Student: Which surface does this antibody Fv cover on its target, a single-stranded DNA-binding protein?

Target: MAQVKVTGKVNKVFGASNQGLSLVESYKSATGEDYTRTWTVWFAVSHNLAVDTEVTVTGQLSVKIEDFEDKTGKPGRKVKLDVNNAVVAETKPAVPADLPF

Starting design: VH: EVQLQQSGAELVRAGSSVKMSCKASGYTFTSYAMNWVKQRPGQGLEWIGYINPKDGFSKYNEKFKGKTTLTVDKSSSTAYMQLRSLTSEDSAVYFCARLLYFTGDGWKSYWGQGTTLTVSS VL: DIQMTQTTSSLSASLGDRVTISCRASQDVDDLLNWYQQKPDGTVSLLIYYADDLASGVPSRFSGSGSGTDYSLTISNLEQEDIATYFCQQVYEQPTTFGGGTKLEIK

Backbone model:
Amino acid sequence: MAQVKVTGKVNKVFGASNQGLSLVESYKSATGEDYTRTWTVWFAVSHNLAVDTEVTVTGQLSVKIEDFEDKTGKPGRKVKLDVNNAVVAETKPAVPADLPF
Amino acid sequence: EVQLQQSGAELVRAGSSVKMSCKASGYTFTSYAMNWVKQRPGQGLEWIGYINPKDGFSKYNEKFKGKTTLTVDKSSSTAYMQLRSLTSEDSAVYFCARLLYFTGDGWKSYWGQGTTLTVSS
Amino acid sequence: DIQMTQTTSSLSASLGDRVTISCRASQDVDDLLNWYQQKPDGTVSLLIYYADDLASGVPSRFSGSGSGTDYSLTISNLEQEDIATYFCQQVYEQPTTFGGGTKLEIK
């Protein structure tokens, strides 16, 4: 099973037991253009990561290419990028609002 | 194999409390949240909440806050649900479940067999 | 809370038939939708997760489809063991919610 390490910002938390999140990875092209890539991350246990937290996760890569038909009947393909059995590798330290400076 | 064995049927009086159990085996109890689900006859399923057995953190559907308390006993790998101030609306089958999770063999859920609660006036 | 609606509460079909069970969410749930089977003895098992992915050990005659607010479970080549009630569930946000169920009978 391929392993992956992804750093990004938590966009959404989901799952019956808060075991899933959407992680947005940001990067720049060679010409300086901004791009994002969205990952679906599943933890074995519940996590307490908040929306907008920057986090690095590691886990098992799962990629699925799906065919679909949009509402106008036009065929398309989409890619699902998953990180399964995820573990938090690091988070950016927060500056608590109640600390001086 | 993973098993969730729930306690037997309960017949209790309105106004009282009941505590039912869900004994887990075949996996590391503290590694997965335990969910509880209510099913009344002729109605769908309602999520009650979950408990994280590692630290005892629980989260409740707001409809069940104040009605229910979820606990665990790590030494016996058993989850408990207590319902208080029972009324006829609490008569239902109650399931414990490891809802959706990833294993090395793919995605699964595990459900107990259910505990039937009948509340008499 | 997100309401999950299964407008067909009961459905009869013949062995070998193809049946489709519908589920509608009150808002977009971003494919975070599961399907469960409850056998007449009360046993509940996962069939489909993430709208269209088969759970471990589920026969390929089961399939899921849909996006946004509209989702479906399809059973091809219906078998006697498929007599059950089928529930959809959104896991997009808490509280997670279930559809009212669709009872499938073989005529």

Tutor: It covers strands and loops around target Lys12 to Gln19 and Trp42 to Ser46, reaching Lys80 and Asn84. Numbering is sequential along each chain, and residues not marked heavy or light are the target's. All structures and outcomes here are predicted, not measured.

Student: What do heavy Tyr50Phe and Gly106Glu do?

Tutor: Predicted affinity holds level. Without its hydroxyl, the heavy 50 ring still rests on Ser17 and also reaches Asn18 and Ser46. Heavy 106 makes no lasting contact either way. The start remains the incumbent.

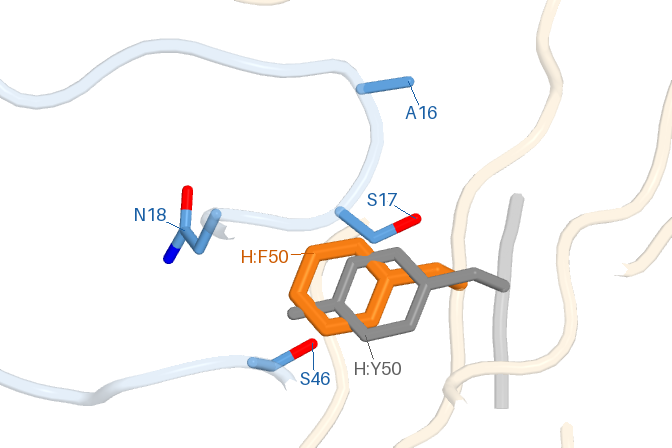
Heavy Tyr50Phe near Ser17, Asn18 and Ser46, with the old side chain gray, the new one orange and target residues blue. These views use one predicted model apiece and draw its polar contacts as dashes; the discussion ignores those that don't recur across predictions.

Student: And heavy Tyr50Gln with Phe102Asn?

Tutor: This is a far poorer predicted binder. Polar amides replace the rings that lay against Ser17 and Asn84, and no reliable pose emerges. Lost packing at either site could be responsible.

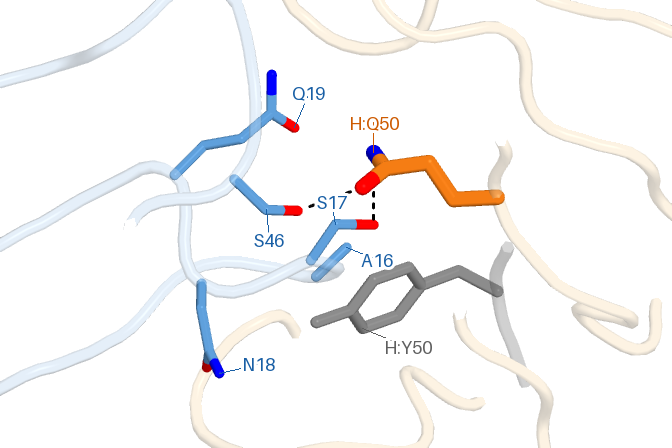
Heavy Tyr50Gln near Ser17, Asn18 and Ser46.

Student: What about light Asp31Glu and Gln94Leu?

Tutor: The modelled interaction is about as strong as before. Light Leu94 trades hydrogen bonds to Asn18 and the Gly15 and Ala16 backbone for packing against Ala16, which heavy Leu99 also meets. That may compensate. Light Glu31 only grazes Lys80.

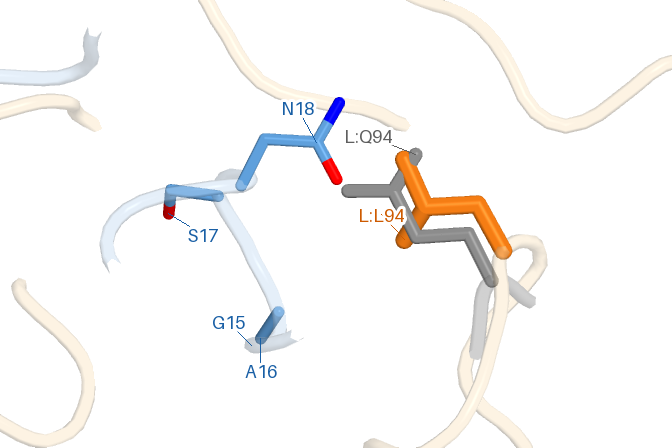
Light Gln94Leu beside Gly15, Ala16 and Asn18.

Student: Heavy Tyr50Thr with light Val91Leu?

Tutor: It matches the incumbent in silico. Heavy Thr50 hydrogen-bonds to Ser17, so a ring seems optional there. Light Leu91 keeps valine's packing and backbone hydrogen bond with Gly15.

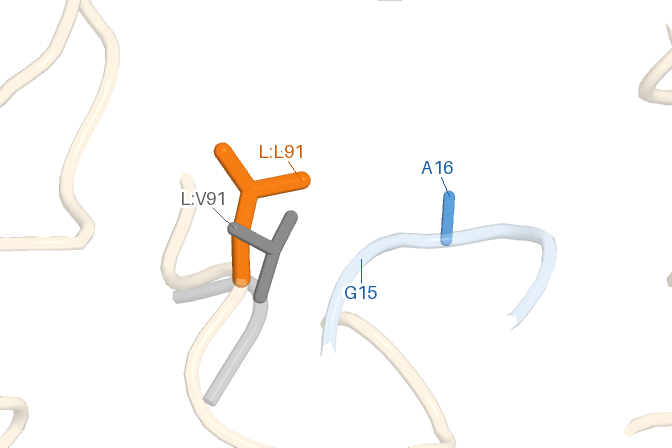
Light Val91Leu beside Gly15 and Ala16.

Student: How do heavy Ala33Leu and Phe102Met fare?

Tutor: Predicted affinity falls sharply, and the complex cannot be placed with confidence. Leucine may crowd Ser17 and Ser46, which heavy Ala33 just brushed, or flexible methionine may be a poor substitute for the ring against Asn84.

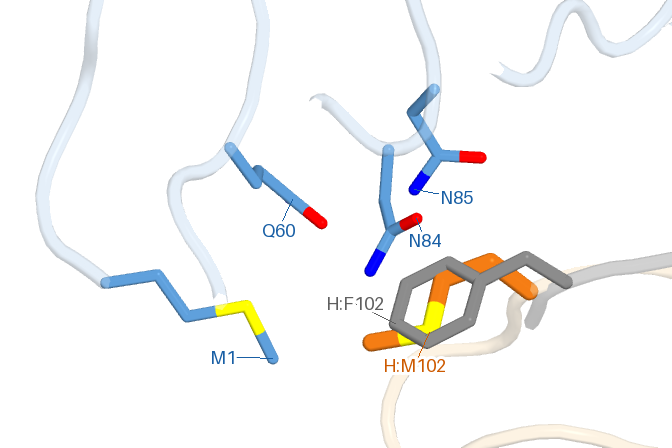
Heavy Phe102Met near Gln60, Asn84 and Asn85.

Student: And heavy Ser31Phe with light Gln94Asn?

Tutor: It is an equally good predicted binder, more or less. Heavy Phe31 leans on Val45, which serine hardly reached. The shorter light Asn94 keeps the bonds to Ala16 and Asn18 but loses the one to Gly15.

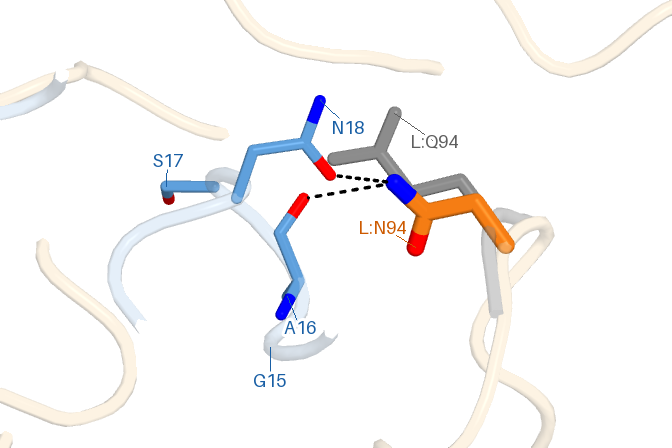
Light Gln94Asn beside Gly15, Ala16 and Asn18.

Student: What follows from light Leu32Pro and Thr96Ser?

Tutor: Predicted affinity hardly moves. Light Pro32 holds Phe14 but lets go of Trp42, while light Ser96 still meets Ala16. New hydrogen bonds elsewhere, to Lys12 and Lys64, may offset the loss.

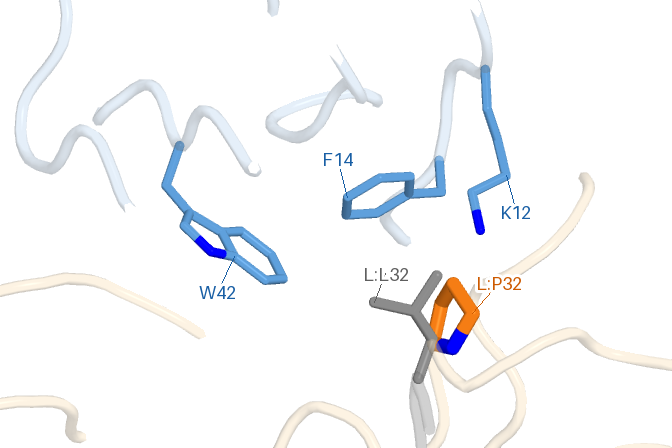
Light Leu32Pro near Phe14 and Trp42.

Student: Next come heavy Tyr50Phe and Phe102Val, with light Asp31Ala and Leu32Asp.

Tutor: The modelled interaction gets much weaker, with no dependable pose. Heavy Phe50 was tolerated earlier, and light Asp31 had no stable contact. Likelier causes are losing the heavy 102 ring or putting a charge against the hydrophobic Phe14 and Trp42. The start is still the incumbent.

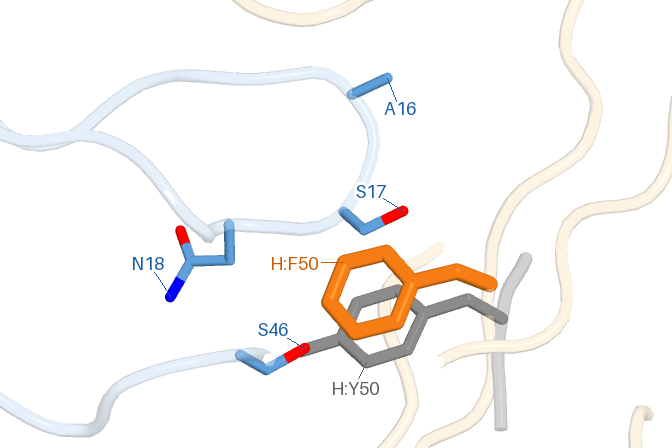
Heavy Tyr50Phe near Ser17, Asn18 and Ser46.

Student: What about heavy Ser31Val, Tyr50Phe and Phe102Tyr, with light Val91Asp?

Tutor: Predicted affinity rises, making this the incumbent. Heavy Tyr102 keeps a ring against Asn84, reaches Asn85 and hydrogen-bonds to Gln60. Light Asp91 retains the Gly15 contacts and bonds to the Ala16 backbone, as suits a carboxylate facing a backbone NH. Heavy 31 and 50 keep their contacts, while heavy Tyr101 newly engages Gln19, Ala44 and Ser46. The added hydrogen bonds plausibly help, but no substitution is isolated.

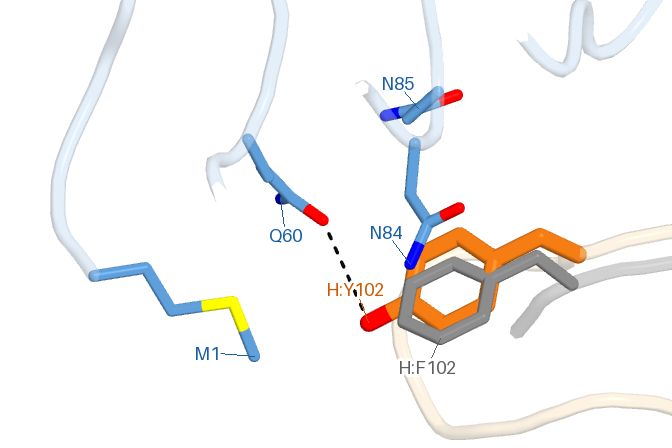
Heavy Phe102Tyr near Gln60, Asn84 and Asn85.

Student: Then heavy Asn52Ala and Leu100Val, with light Leu32Phe and Tyr92Ser?

Tutor: That underperforms the incumbent in silico. Light Ser92 hydrogen-bonds to Lys12 but gives up tyrosine's packing against Lys12 and Phe14, perhaps a poor trade. Light Phe32 and heavy Val100 preserve their contacts. Heavy 52 loses its faint touch on Ser46, and heavy Tyr102 its bond to Gln60.

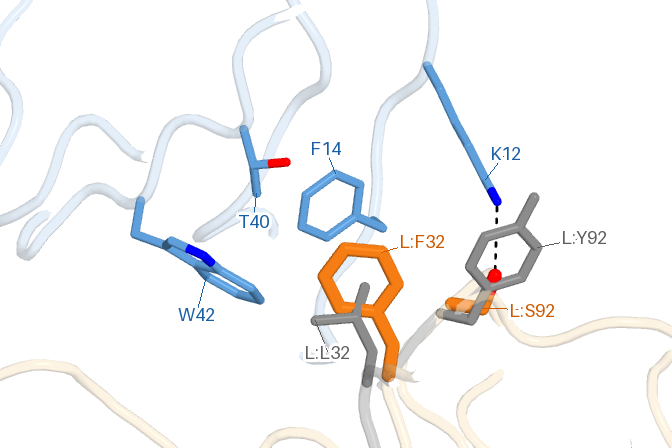
Light Tyr92Ser and Leu32Phe near Lys12, Phe14 and Trp42.

Student: And heavy Leu99Val and Tyr102Arg, with light Asp91Gln and Tyr92Asn?

Tutor: Predicted affinity falls steeply. Heavy Arg102 keeps Asn84 but loses Gln60 and Asn85. Light Asn92 swaps ring packing for a bond to Lys12, and light Glu93 loses its salt bridge there. Light Gln91 keeps aspartate's contacts and adds Gln19, and heavy Val99 meets Ser17 and Gln19, so the missing rings are the likelier explanation.

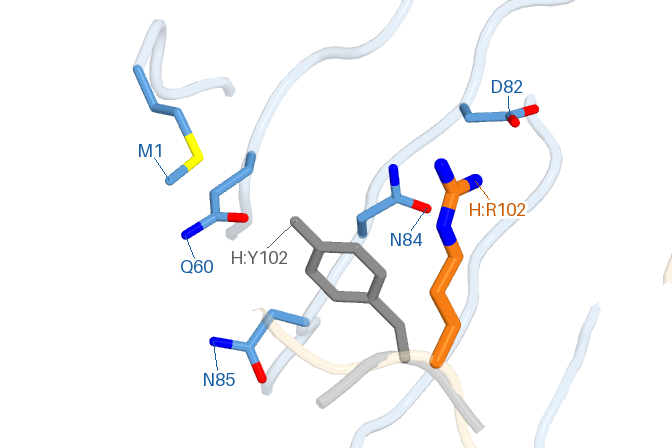
Heavy Tyr102Arg near Gln60, Asn84 and Asn85.

Student: What of heavy Leu99Gly with light Tyr92Ala?

Tutor: It is a much poorer predicted binder. Light Ala92 only skims Val13 and Phe14, leaving Lys12. Heavy Gly99 loses a marginal contact with Ala16 and may loosen its loop, since heavy Tyr101 and Tyr102 lose their bonds to Ser46 and Gln60.

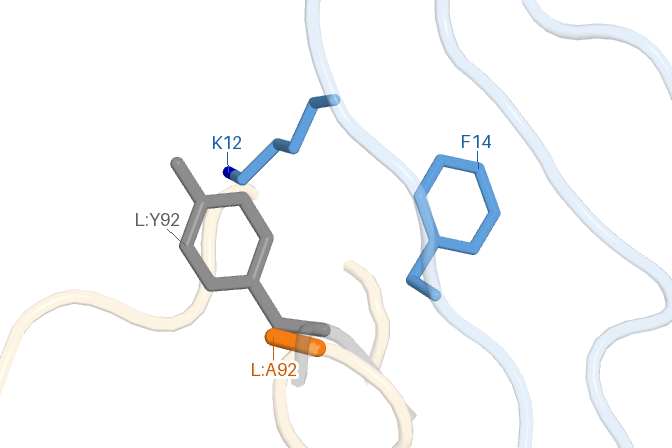
Light Tyr92Ala near Lys12 and Phe14.

Student: Heavy Val31Ser with light Asp91Arg?

Tutor: The modelled interaction gets far weaker, and no trustworthy pose is found. Heavy Ser31 merely restores the starting residue, so suspicion falls on light Arg91. A long, positive side chain probably fits badly where aspartate met the Gly15 and Ala16 backbone.

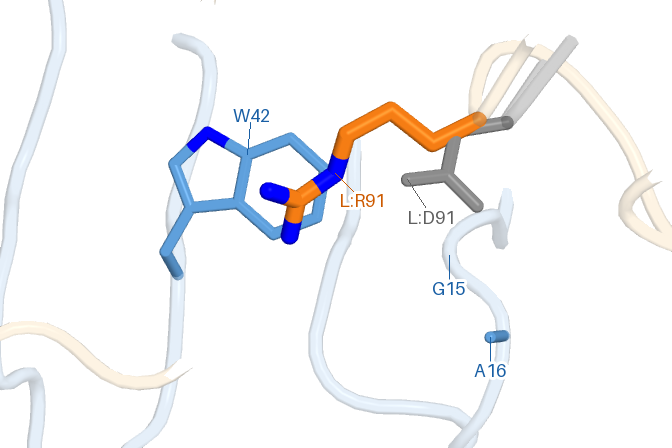
Light Asp91Arg near Gly15, Ala16 and Trp42.

Student: How about heavy Tyr101Asn and Trp107Arg?

Tutor: This outperforms the incumbent in silico and replaces it. Heavy Asn101 gives up Gln19, Val45 and Ser46 but stays against Ala44 and hydrogen-bonds to its backbone. Heavy Arg107 makes no lasting contact, whereas tryptophan lay against Trp42. Heavy Tyr102 leaves Gln60, Asn84 and Asn85 for Gln19 and Trp42. Removing two bulky rings may let the loop settle better, though neither substitution can be credited alone.

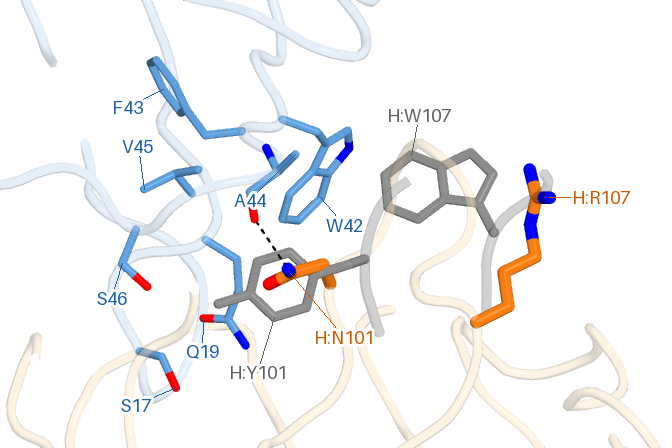
Heavy Tyr101Asn and Trp107Arg near Gln19, Trp42, Ala44 and Ser46.

Student: And light Asp30Phe with Asp91Leu?

Tutor: Predicted affinity falls a long way. Light Leu91 keeps Gly15 but loses the Ala16 hydrogen bond, and light Phe30 loses aspartate's slight contact with Lys80. Heavy Thr103 leaves Phe43 and Ala44, and heavy Tyr102 leaves Gln19, losses that new salt bridges to Lys64 and Lys80 apparently cannot repay. Leucine was tolerated at light 91 in the starting design, so it may not be the whole cause.

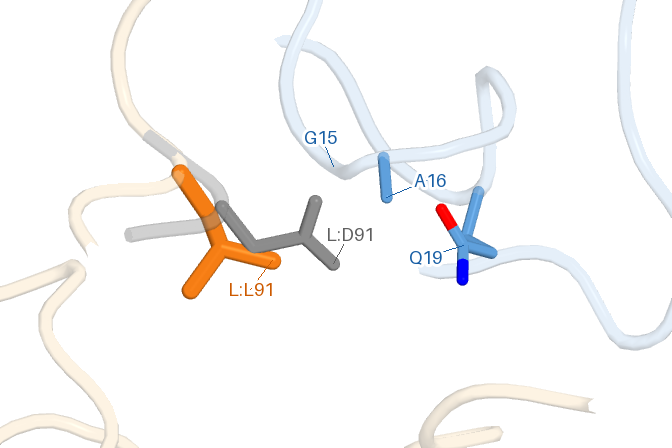
Light Asp91Leu near Gly15, Ala16 and Gln19.

Student: Which design comes out best?

Tutor: The round fourteen design, a far better predicted binder than the start. It carries heavy Ser31Val, Tyr50Phe, Tyr101Asn, Phe102Tyr and Trp107Arg, plus light Val91Asp.

Final design: VH: EVQLQQSGAELVRAGSSVKMSCKASGYTFTVYAMNWVKQRPGQGLEWIGFINPKDGFSKYNEKFKGKTTLTVDKSSSTAYMQLRSLTSEDSAVYFCARLLNYTGDGRKSYWGQGTTLTVSS VL: DIQMTQTTSSLSASLGDRVTISCRASQDVDDLLNWYQQKPDGTVSLLIYYADDLASGVPSRFSGSGSGTDYSLTISNLEQEDIATYFCQQDYEQPTTFGGGTKLEIK

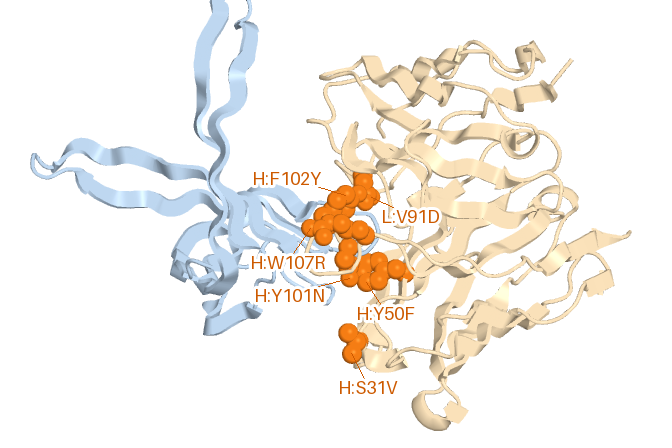
The final complex, with the target pale blue, the binder pale orange and side chains that differ from the start as orange spheres.

Student: So what does this target want from a binder?

Tutor: The predictions favor aromatic rings at heavy 102, against Gln19 and Trp42, and at light 92, against Lys12 and Phe14. They favor short hydrogen-bonding side chains facing exposed backbone: light Asp91 at Ala16 and heavy Asn101 at Ala44. Heavy Thr103 supports these against Trp42 through Ala44, and light Glu93 pairs with Lys12. Light 32 seems best kept hydrophobic beside Phe14, while heavy 31, heavy 50 and light 94 allow some variety.

Since substitutions always came together, the cautions are inferences: avoid removing the rings at heavy 102 or light 92, putting arginine at light 91 or aspartate at light 32, and enlarging heavy 33.